The target is a cupin type-2 domain-containing protein from the Terrabacteria group, and the binder is a nanobody; each chain is numbered sequentially.

Target sequence: MADPRRYQTLDGSTINELLHPKHDRVRGMSIAEATVAAGARTHPHRHRAGEEVYYTLSGEGVLQLGGRQERMQPGSIHLIEPGVDHSVTALADAPLRFLCVTAPPYSHEDTELTSPVEA

Starting nanobody sequence: QVQLVESGGGLVQAGGSLRLSCAASGSLSSALFVGWYRQAPGKQRELVAVIILGRIGIYADSVEGRSTISSDNAKNTVYLQLSSLKPEDTAVYYCNAIYRVNAEGLTFDKYWGQGTQVTVSS

The predicted pose of the binder on its target:
Amino acid sequence: MADPRRYQTLDGSTINELLHPKHDRVRGMSIAEATVAAGARTHPHRHRAGEEVYYTLSGEGVLQLGGRQERMQPGSIHLIEPGVDHSVTALADAPLRFLCVTAPPYSHEDTELTSPVEA
Amino acid sequence: QVQLVESGGGLVQAGGSLRLSCAASGSLSSALFVGWYRQAPGKQRELVAVIILGRIGIYADSVEGRSTISSDNAKNTVYLQLSSLKPEDTAVYYCNAIYRVNAEGLTFDKYWGQGTQVTVSS
């Protein structure tokens, strides 16, 4: 059986849920570690209600955020407001590792893909 | 307002150990993240370790297996224990704390210490 706290997304990122109110003594938010493989990009998406913060641990990347780009580098913090389309591209040199703080706590029902790759 | 003061740096022989301390003027038990970063001359600042809600430590690959981050709520201090030190660990080490400002959203205050020098010889 797969660990429900650790999973891979379609875009090659790995999620490790560190704290969530359904399992832990934390209120109003959830915290997960995301790893995006070197050179990979996450699928664009947005959260209907959830506000997110990315806190970059290691590696470098580009956060596409609404129509602008912001550099992710160790120690940087980026706020993603509800409803804002975003995606992350890791640079080719190394995996990008970052923490995702989400309030209200993360749920998949709150997440919408926003720029389908045309099929 | 929070002020962070690092201590415990100094000159140490390769293979030795060192414990860095980050003491805060405000409560560190309410901090979301407390992290240690380092910067060597001519290099970009890099993460060493971060402790989340005083509970979960996350480490950079370069120190995995030879470092431990921990908190002492009674002393309002976060520690970074480094062992098996190498000349490549020579850097200024900075403490960083991220506090959630309010419960209604994800607004954060970020504080940095002044840094403490670690020099690993031969």

Structures and outcomes alike are computed, not measured: each change in binding reflects how a structure prediction model judges that variant's interface.

The first variant carries one mutation to the starting design, lysine 110 to glutamine in CDR3. Under this mutation, the interface with the target is predicted to become far stronger. Lys110 hydrogen-bonds through its side chain to the backbone of the target's Gly75. Gln110 is modelled in only loose contact with the target's Tyr55, Gly75 and Ile77, so its own contacts don't explain the gain. Elsewhere, the binder's Phe33 gains contact with the target's Ile31, and the binder's Tyr37 now packs against Tyr55. Perhaps a neutral side chain simply suits this largely uncharged patch better than a positive one. Gln110 is carried forward.

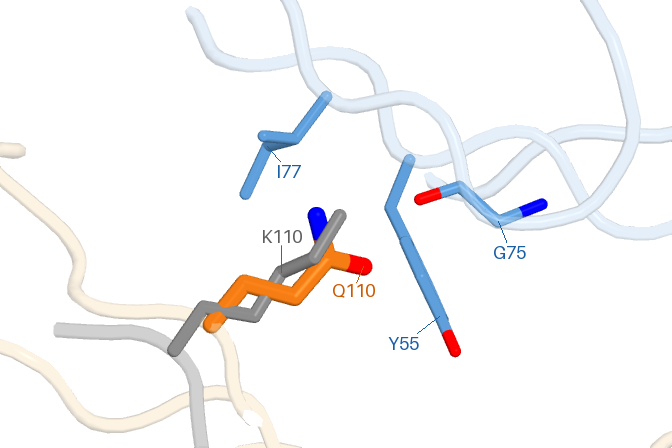
Lysine 110 to glutamine, with the old side chain in gray, the new one in orange and the target's Tyr55, Gly75 and Ile77 in blue. The close-ups each come from a single predicted structure, whose polar contacts are dashed; only those that persist from model to model count as bonds in the text.

Next comes isoleucine 98 to valine, also in CDR3. Predicted affinity after this mutation stands about level with that of the best design so far. Ile98 lies against the target's Tyr55 and Ile77, and Val98 does the same. The two side chains are both greasy and branched, differing by a single carbon, which probably explains why so little changes. The best design keeps Ile98.

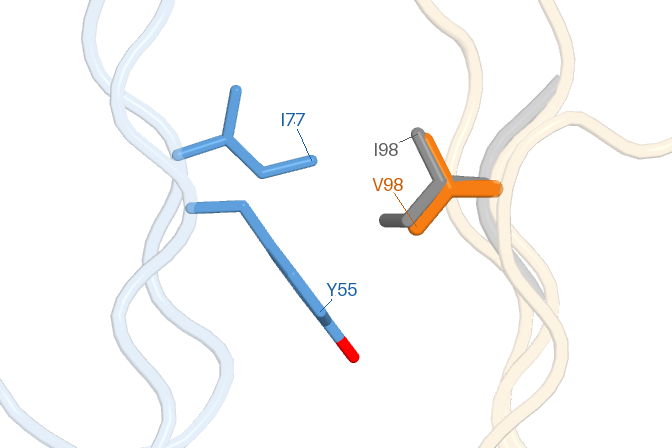
Isoleucine 98 to valine, beside the target's Tyr55 and Ile77.

The same position is then stripped bare: isoleucine 98 to glycine. Predicted binding by this variant trails that of the best design so far. Gly98 has no side chain to offer, and the contacts with the target's Tyr55 and Ile77 disappear. The neighbours shift as well. The binder's Phe33 leaves the target's Ile31, Leu99 and Val101 and moves onto Ile77, while the binder's Leu32 reaches Val101 and its Ile58 reaches Leu57. These new contacts don't appear to make up for the greasy side chain that is missing. The mutation is not kept.

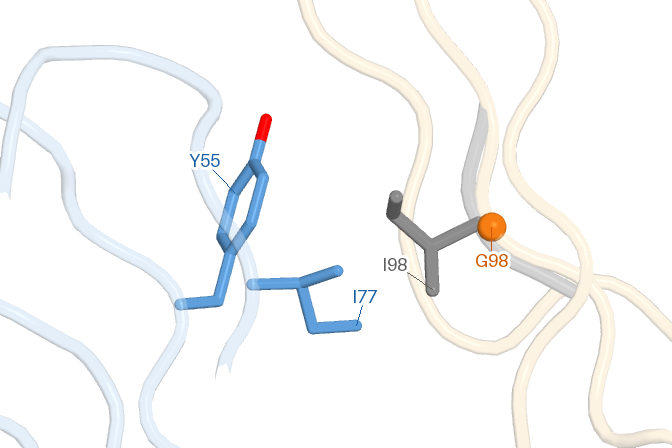
Isoleucine 98 to glycine, beside the target's Tyr55 and Ile77.

Three mutations now arrive together: phenylalanine 33 to valine in CDR1, leucine 53 to serine in CDR2 and glutamate 104 to glycine in CDR3. If this variant is tested, the prediction is that it should come out about level with the best design so far. Phe33 touches the target's Ile31, Tyr55, Leu99 and Val101, whereas the smaller Val33 keeps only Tyr55. Leu53 rests on Ile31, while Ser53 is merely near Leu19. Residue 104 makes no steady contact in either form. The side-chain hydrogen bond from the binder's Arg55 to the backbone of the target's Arg25 is also lost, as is contact between the binder's Phe108 and Ile77. In return, the binder's Leu32 gains Ile31 and Val101, and its Ile58 gains Glu33. Gains and losses may offset one another, but the contacts can't say which mutation does what. None is carried forward.

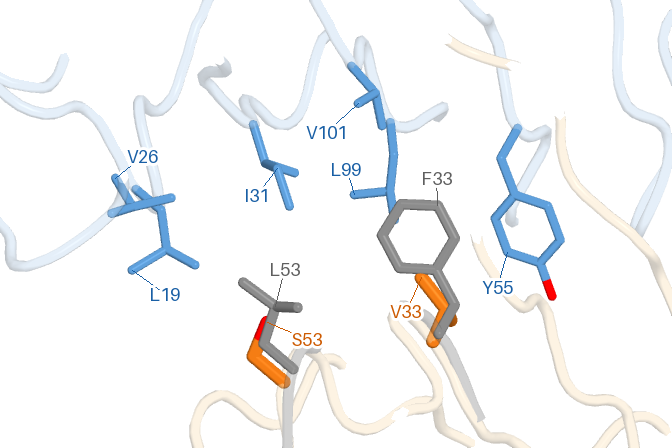
Phenylalanine 33 to valine and leucine 53 to serine, near the target's Leu19, Ile31, Tyr55, Leu99 and Val101.

Another triple variant trims three greasy side chains: leucine 32 to valine in CDR1, isoleucine 56 to valine in CDR2 and isoleucine 98 to valine in CDR3. Under these mutations, the interface with the target is predicted to become stronger. Leu32 lies on the target's Met29, while Val32 only grazes Ile31. Val56 keeps the contact with Leu19 but gives up Leu18. Val98 again holds Tyr55 and Ile77. Nearby, the binder's Phe108 gains Val101 and its Gln110 gains Ile77, though its Val50 loses Leu57. Slimmer side chains may let the neighbours settle closer. Since isoleucine 98 to valine alone is about neutral in the earlier background, the gain may depend on the other two mutations or on the combination. All three are carried forward.

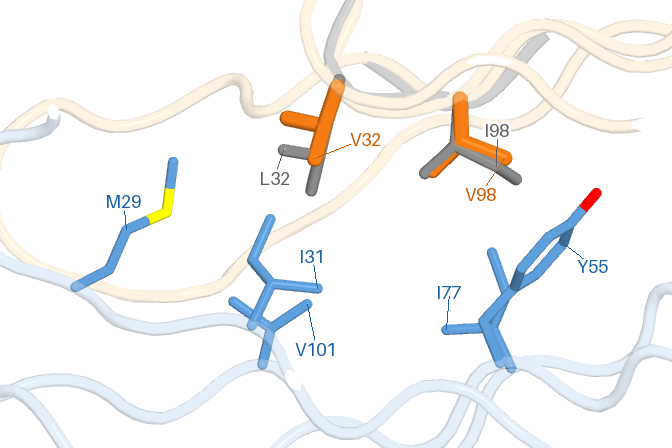
Isoleucine 98 to valine and leucine 32 to valine, near the target's Met29, Ile31, Tyr55, Ile77 and Val101.

In CDR2, the next mutation is isoleucine 58 to leucine. Predicted affinity after it stands about level with that of the best design so far. Ile58 packs against the target's Leu18. Leu58 spreads itself thinly, lightly touching Leu18, Glu33, Leu57, Arg97 and Leu99. Two greasy side chains of the same size seem interchangeable here. Ile58 stays.

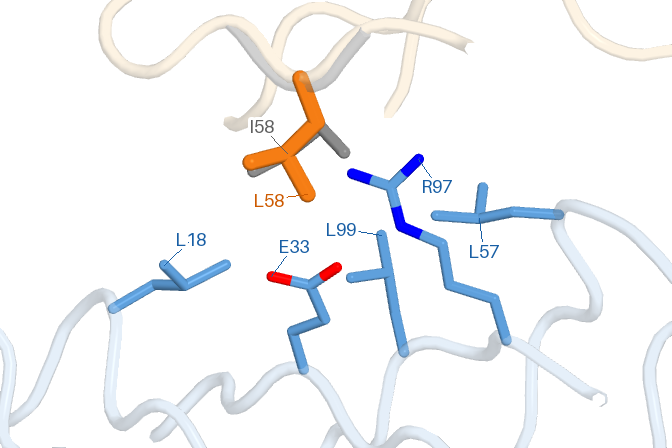
Isoleucine 58 to leucine, near the target's Leu18, Glu33, Leu57, Arg97 and Leu99.

A further triple variant combines isoleucine 52 to leucine in CDR2 with asparagine 96 to aspartate and arginine 100 to tyrosine in CDR3. Predicted binding by this variant trails far behind that of the best design so far. Leu52 keeps the target's Ile31 and trades Leu99 for Leu18. Asp96 preserves the hydrogen bond that Asn96 makes to Tyr55. Tyr100 settles on Met29, which Arg100 only brushes. The visible losses lie elsewhere: the binder's Leu53 leaves Met29, its Leu106 leaves Val101, and the hydrogen bond from the backbone of its Tyr59 to Arg97 is gone. Those losses may contribute, but the blame can't be divided among the three mutations. All are dropped.

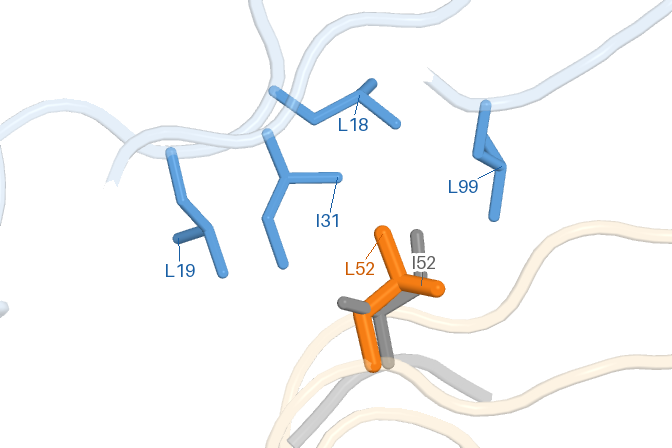
Isoleucine 52 to leucine, near the target's Leu18, Leu19, Ile31 and Leu99.

Position 100 is then changed alone, arginine 100 to proline. If this variant is tested, the prediction is that it should come out far behind the best design so far. Arg100 has only a glancing contact with the target's Met29, and Pro100 has no steady contact at all. The binder's Leu53 also loses Met29. Such modest changes hardly account for so large a drop; proline's rigidity may disturb the shape of the CDR3 loop. Arg100 is retained.

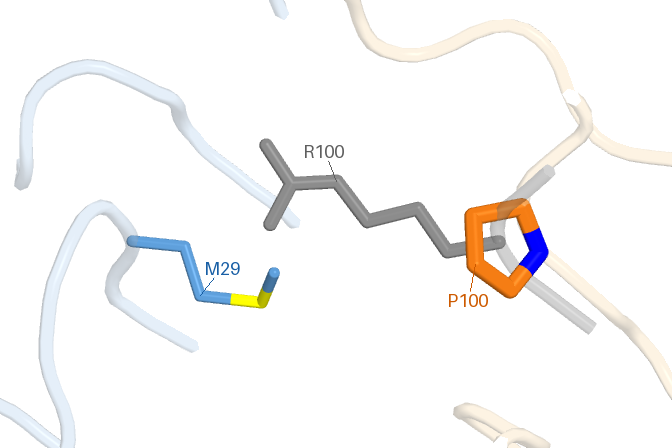
Arginine 100 to proline, near the target's Met29.

The next variant joins isoleucine 52 to asparagine in CDR2 with leucine 106 to phenylalanine and glutamine 110 to aspartate in CDR3. Under these mutations, the interface with the target is predicted to become far weaker. In the best design, Ile52 sits on the target's Ile31 and Leu99. Leu106 lies along the stretches Glu51 to Val53 and Val101 to Ala103, with a hydrogen bond from its backbone to Glu51. Gln110 contacts Ile77 and hydrogen-bonds through its side chain to the backbone of Gly75. The model can't place any of the three replacements reliably, so their contacts can't be read. Asparagine's polarity at a greasy site may be part of the trouble, but nothing here separates the three. None is kept.

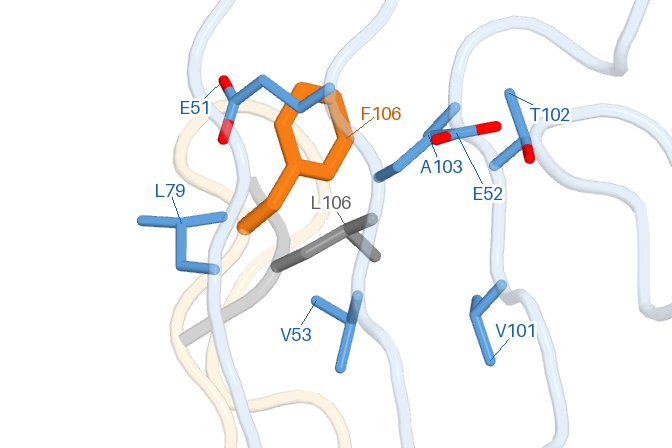
Leucine 106 to phenylalanine, near the target's Glu51, Glu52, Val53, Leu79, Val101, Thr102 and Ala103.

Arginine 100 to tyrosine, seen earlier in company, is now made alone. Predicted affinity after this mutation stands below that of the best design so far. On its own, Tyr100 finds no steady contact with the target. The binder's Leu53 loses Met29, and its Leu106 loses Thr102. A bulky aromatic ring may simply fit poorly here. The decline is smaller than in the earlier triple variant, which suggests that its other mutations, or the combination, add to the damage. Arg100 remains.

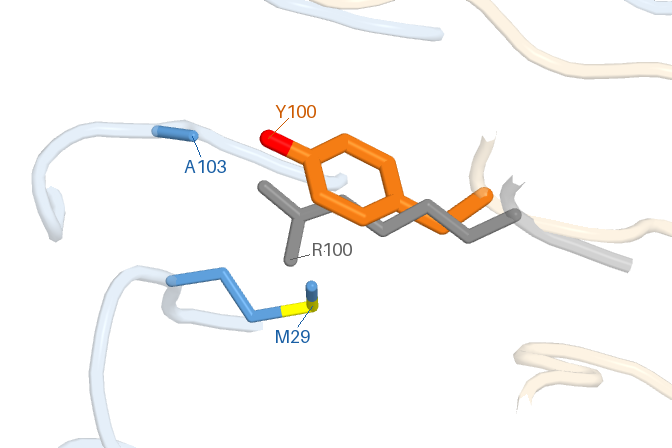
Arginine 100 to tyrosine, near the target's Met29 and Ala103.

Three CDR2 mutations follow: isoleucine 52 to lysine, leucine 53 to phenylalanine and isoleucine 58 to leucine. Predicted binding by this variant trails far behind that of the best design so far. Lys52 leaves the target's Ile31 and Leu99 and lies along Leu18 and Leu19. Phe53 keeps Leu19 and Met29 but loses Ile31. Leu58 makes the same scattered, light contacts as before. The hydrogen bond from Arg55 to the backbone of the target's Arg25 is lost, as is the binder's Val56 contact with Leu19. Isoleucine 58 to leucine is about neutral alone, so suspicion falls on the other two or on the combination; a charged lysine among greasy residues is a plausible cause. The best design is unchanged.

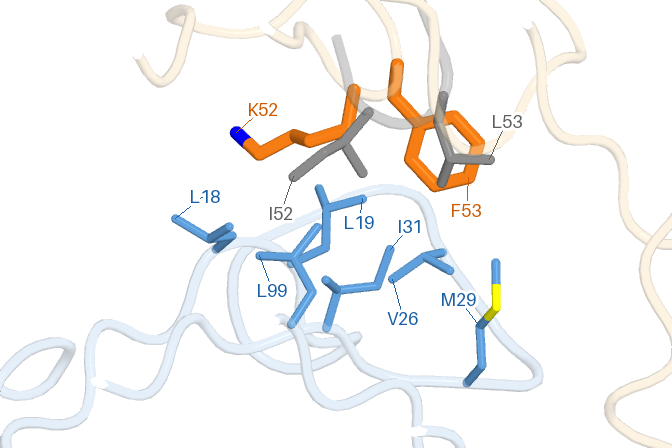
Leucine 53 to phenylalanine and isoleucine 52 to lysine, near the target's Leu18, Leu19, Met29, Ile31 and Leu99.

A single mutation in CDR1 adds just one hydroxyl group: phenylalanine 33 to tyrosine. If this variant is tested, the prediction is that it should come out far behind the best design so far. Tyr33 still touches the target's Tyr55, Leu99 and Val101 but loses Ile31. The likely cost is that of placing a polar group in mostly greasy surroundings. Phe33 stays.

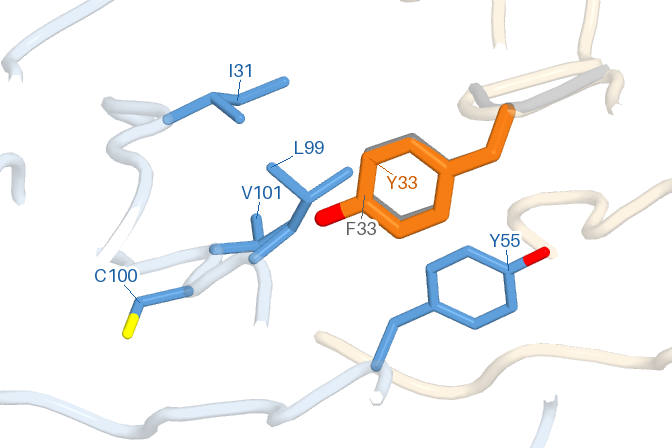
Phenylalanine 33 to tyrosine, near the target's Ile31, Tyr55, Leu99, Cys100 and Val101.

The next variant brings together leucine 53 to aspartate and arginine 55 to proline in CDR2, and valine 98 to tryptophan in CDR3. Under these mutations, the interface with the target is predicted to become far weaker. Leu53 rests on the target's Leu19, Met29 and Ile31; Arg55 hydrogen-bonds to the backbone of Arg25; Val98 lies on Tyr55 and Ile77. None of the new side chains is placed with confidence. A negative charge at position 53, facing three greasy residues, may well be harmful, but the separate effects remain unknown. All three are dropped.

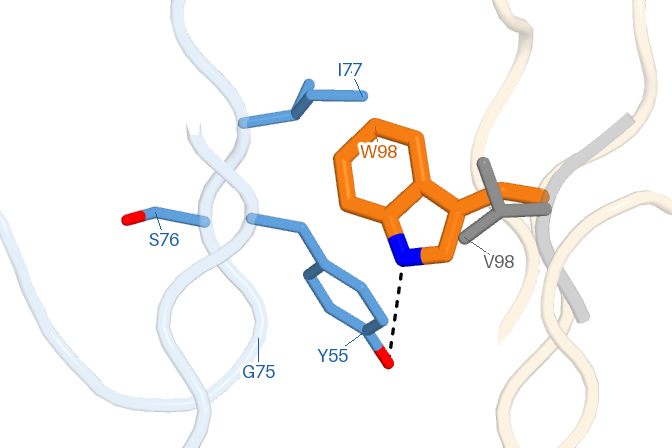
Valine 98 to tryptophan, near the target's Tyr55, Gly75, Ser76 and Ile77.

In CDR3, phenylalanine 108 to arginine comes next. Predicted affinity after this mutation stands far below that of the best design so far. Phe108 packs against the target's Val53 and Val101. Arg108 loses both and lies against Leu79 instead. The binder's Arg100 gains Met29, but its Leu53 loses that residue and its Leu106 loses Thr102. A charged side chain is probably a poor substitute for a greasy aromatic one at this spot. Phe108 is kept.

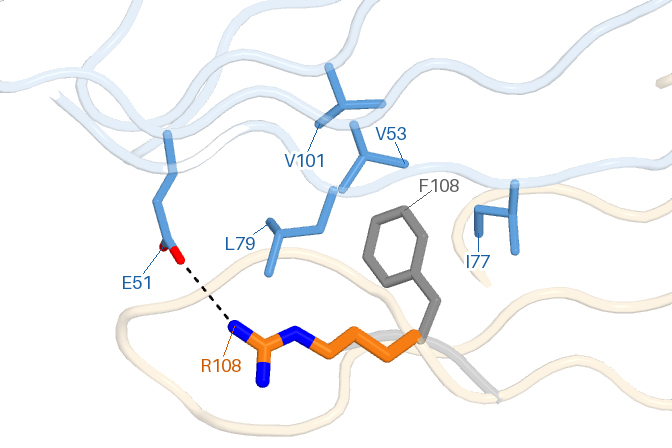
Phenylalanine 108 to arginine, near the target's Glu51, Val53, Ile77, Leu79 and Val101.

Phenylalanine 33 to tyrosine returns, now with valine 50 to methionine and valine 56 to tyrosine in CDR2. Predicted binding by this variant trails far behind that of the best design so far. Tyr33 this time holds the target's Ile31, Tyr55 and Leu99 but loses Val101. Met50 packs against Tyr55, which Val50 only grazes, and Tyr56 exchanges Leu19 for Leu18. The binder's Gln44 gains Glu60 and Pro74, and its Ile58 swaps Leu18 for Leu57, while its Tyr37 loses Gly75 and its Leu53 loses Met29. Tyr33 alone is already predicted to be very costly, so it may account for much of the drop; the other two mutations can't be judged. None is carried forward.

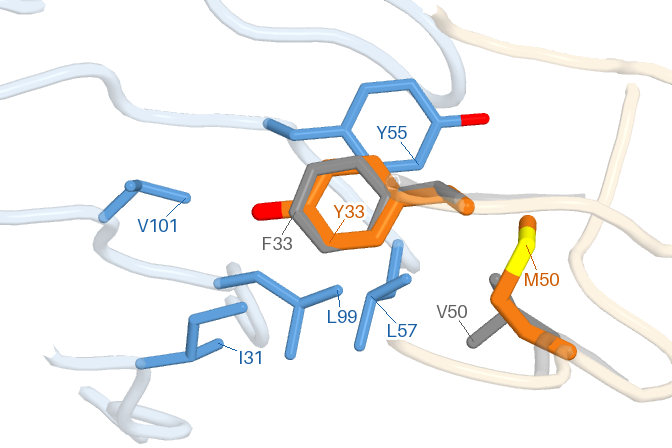
Phenylalanine 33 to tyrosine and valine 50 to methionine, near the target's Ile31, Tyr55, Leu57, Leu99 and Val101.

Leucine 106 to histidine tests the CDR3 residue with the most extensive contacts. If this variant is tested, the prediction is that it should come out far behind the best design so far. Leu106 spans the target's Glu51, Glu52, Val53, Val101, Thr102 and Ala103, and its backbone hydrogen-bonds to Glu51. His106 keeps only slight contact with Glu51 and Leu79, and the hydrogen bond is gone. A polar ring seems unable to replace the greasy leucine. Leu106 stays.

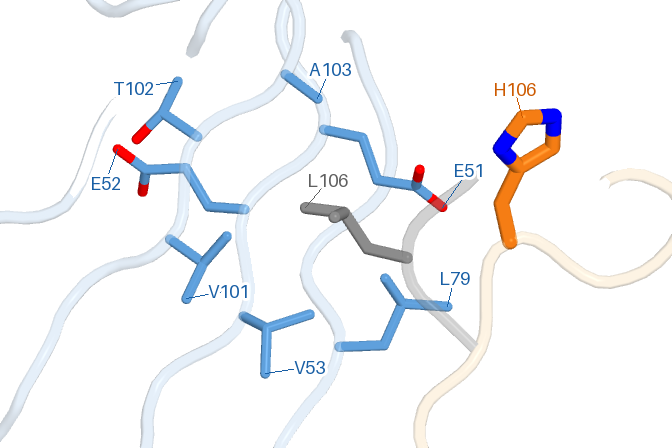
Leucine 106 to histidine, near the target's Glu51, Glu52, Val53, Leu79, Val101, Thr102 and Ala103.

Another triple variant pairs phenylalanine 33 to isoleucine in CDR1 with arginine 100 to leucine and phenylalanine 108 to isoleucine in CDR3. Under these mutations, the interface with the target is predicted to become neither clearly stronger nor clearly weaker. Ile33 keeps the target's Tyr55 and Leu99 but loses Ile31 and Val101. Leu100 gains Val101. Ile108 keeps Val53 and exchanges Val101 for Ile77 and Leu79. The binder's Val50 gains Leu57, while its Leu53 loses Met29 and its Leu106 loses Glu52 and Val53. All three replacements are greasy, which may be why the balance holds, though individual effects could be cancelling out. The best design is unchanged.

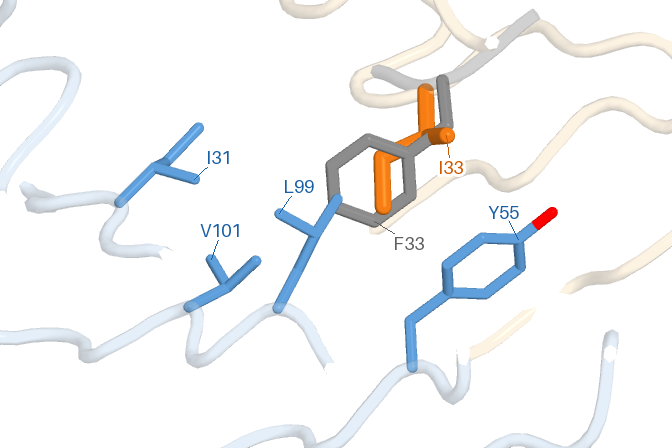
Phenylalanine 33 to isoleucine, near the target's Ile31, Tyr55, Leu99 and Val101.

The last variant combines leucine 53 to isoleucine and arginine 55 to proline in CDR2 with leucine 106 to methionine in CDR3. Predicted affinity after these mutations stands far below that of the best design so far. Ile53 keeps the target's Leu19 but loses Met29 and Ile31. Pro55 can't replace the side-chain hydrogen bond of Arg55 and has no steady contact. Met106 retains most of leucine's contacts but loses Glu52 and the backbone hydrogen bond to Glu51. The binder's Ile52 gains Leu18, its Ile58 swaps Leu18 for Leu57, and its Val56 loses Leu19. Several anchors weaken at once, and their shares can't be separated. None of the mutations is kept.

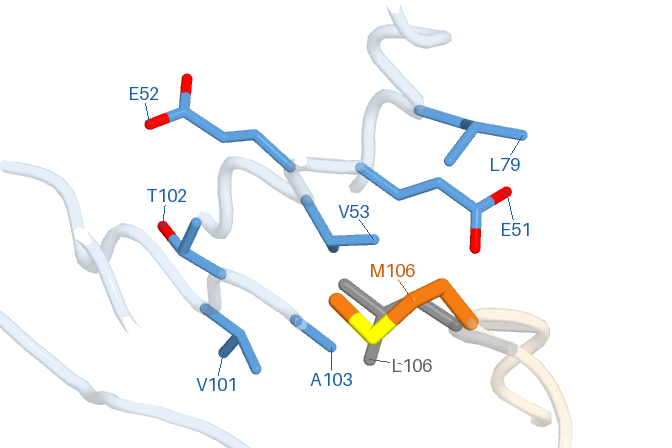
Leucine 106 to methionine, near the target's Glu51, Glu52, Val53, Leu79, Val101, Thr102 and Ala103.

The overall best is therefore the variant with Val32, Val56, Val98 and Gln110, predicted to bind far more strongly than the starting design.

Final nanobody sequence: QVQLVESGGGLVQAGGSLRLSCAASGSLSSAVFVGWYRQAPGKQRELVAVIILGRVGIYADSVEGRSTISSDNAKNTVYLQLSSLKPEDTAVYYCNAVYRVNAEGLTFDQYWGQGTQVTVSS

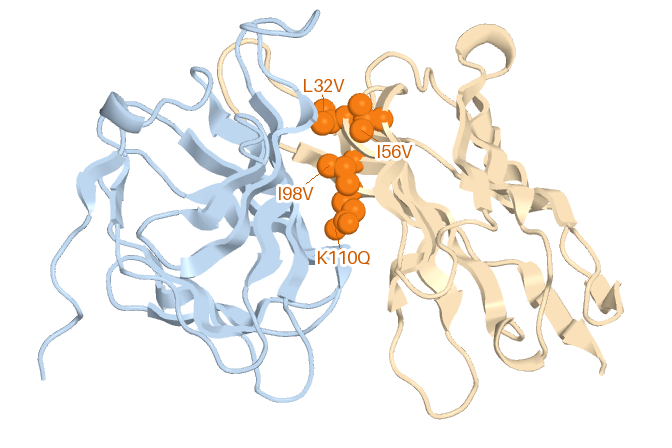
The whole final complex, with the target in pale blue, the binder in pale orange and the side chains that differ from the start shown as orange spheres.

What this target wants, according to the predictions, is a mostly greasy binding surface with a few well-placed hydrogen bonds. Position 106 carries the broadest contacts and favors leucine: histidine alone is very costly, while phenylalanine and methionine appear only in poor combinations. Position 33 favors a greasy side chain without a hydroxyl; phenylalanine serves well, and valine and isoleucine are tolerated in level combinations. Position 108 likewise favors a greasy residue and disfavors arginine. Position 98 needs a modest greasy side chain, with valine and isoleucine about equal and glycine too small. At position 58, isoleucine and leucine are nearly interchangeable.

Other lessons are less certain. Glutamine at position 110 is strongly preferred to lysine, though the initial contacts don't show why. Position 100 disfavors proline and, less severely, tyrosine, while leucine is tolerated in one combination. Positions 52 and 53 face greasy target residues, so charge there is a reasonable thing to avoid, but it was never tried alone; serine at 53 even appears in a level combination. Arg55 offers a hydrogen bond to the backbone of the target's Arg25, yet that same variant loses the bond without a clear penalty, so it looks useful rather than proven essential. The predictions favor keeping the greasy core intact, trimming side chains modestly, and avoiding polar or charged groups where the target offers only greasy neighbours.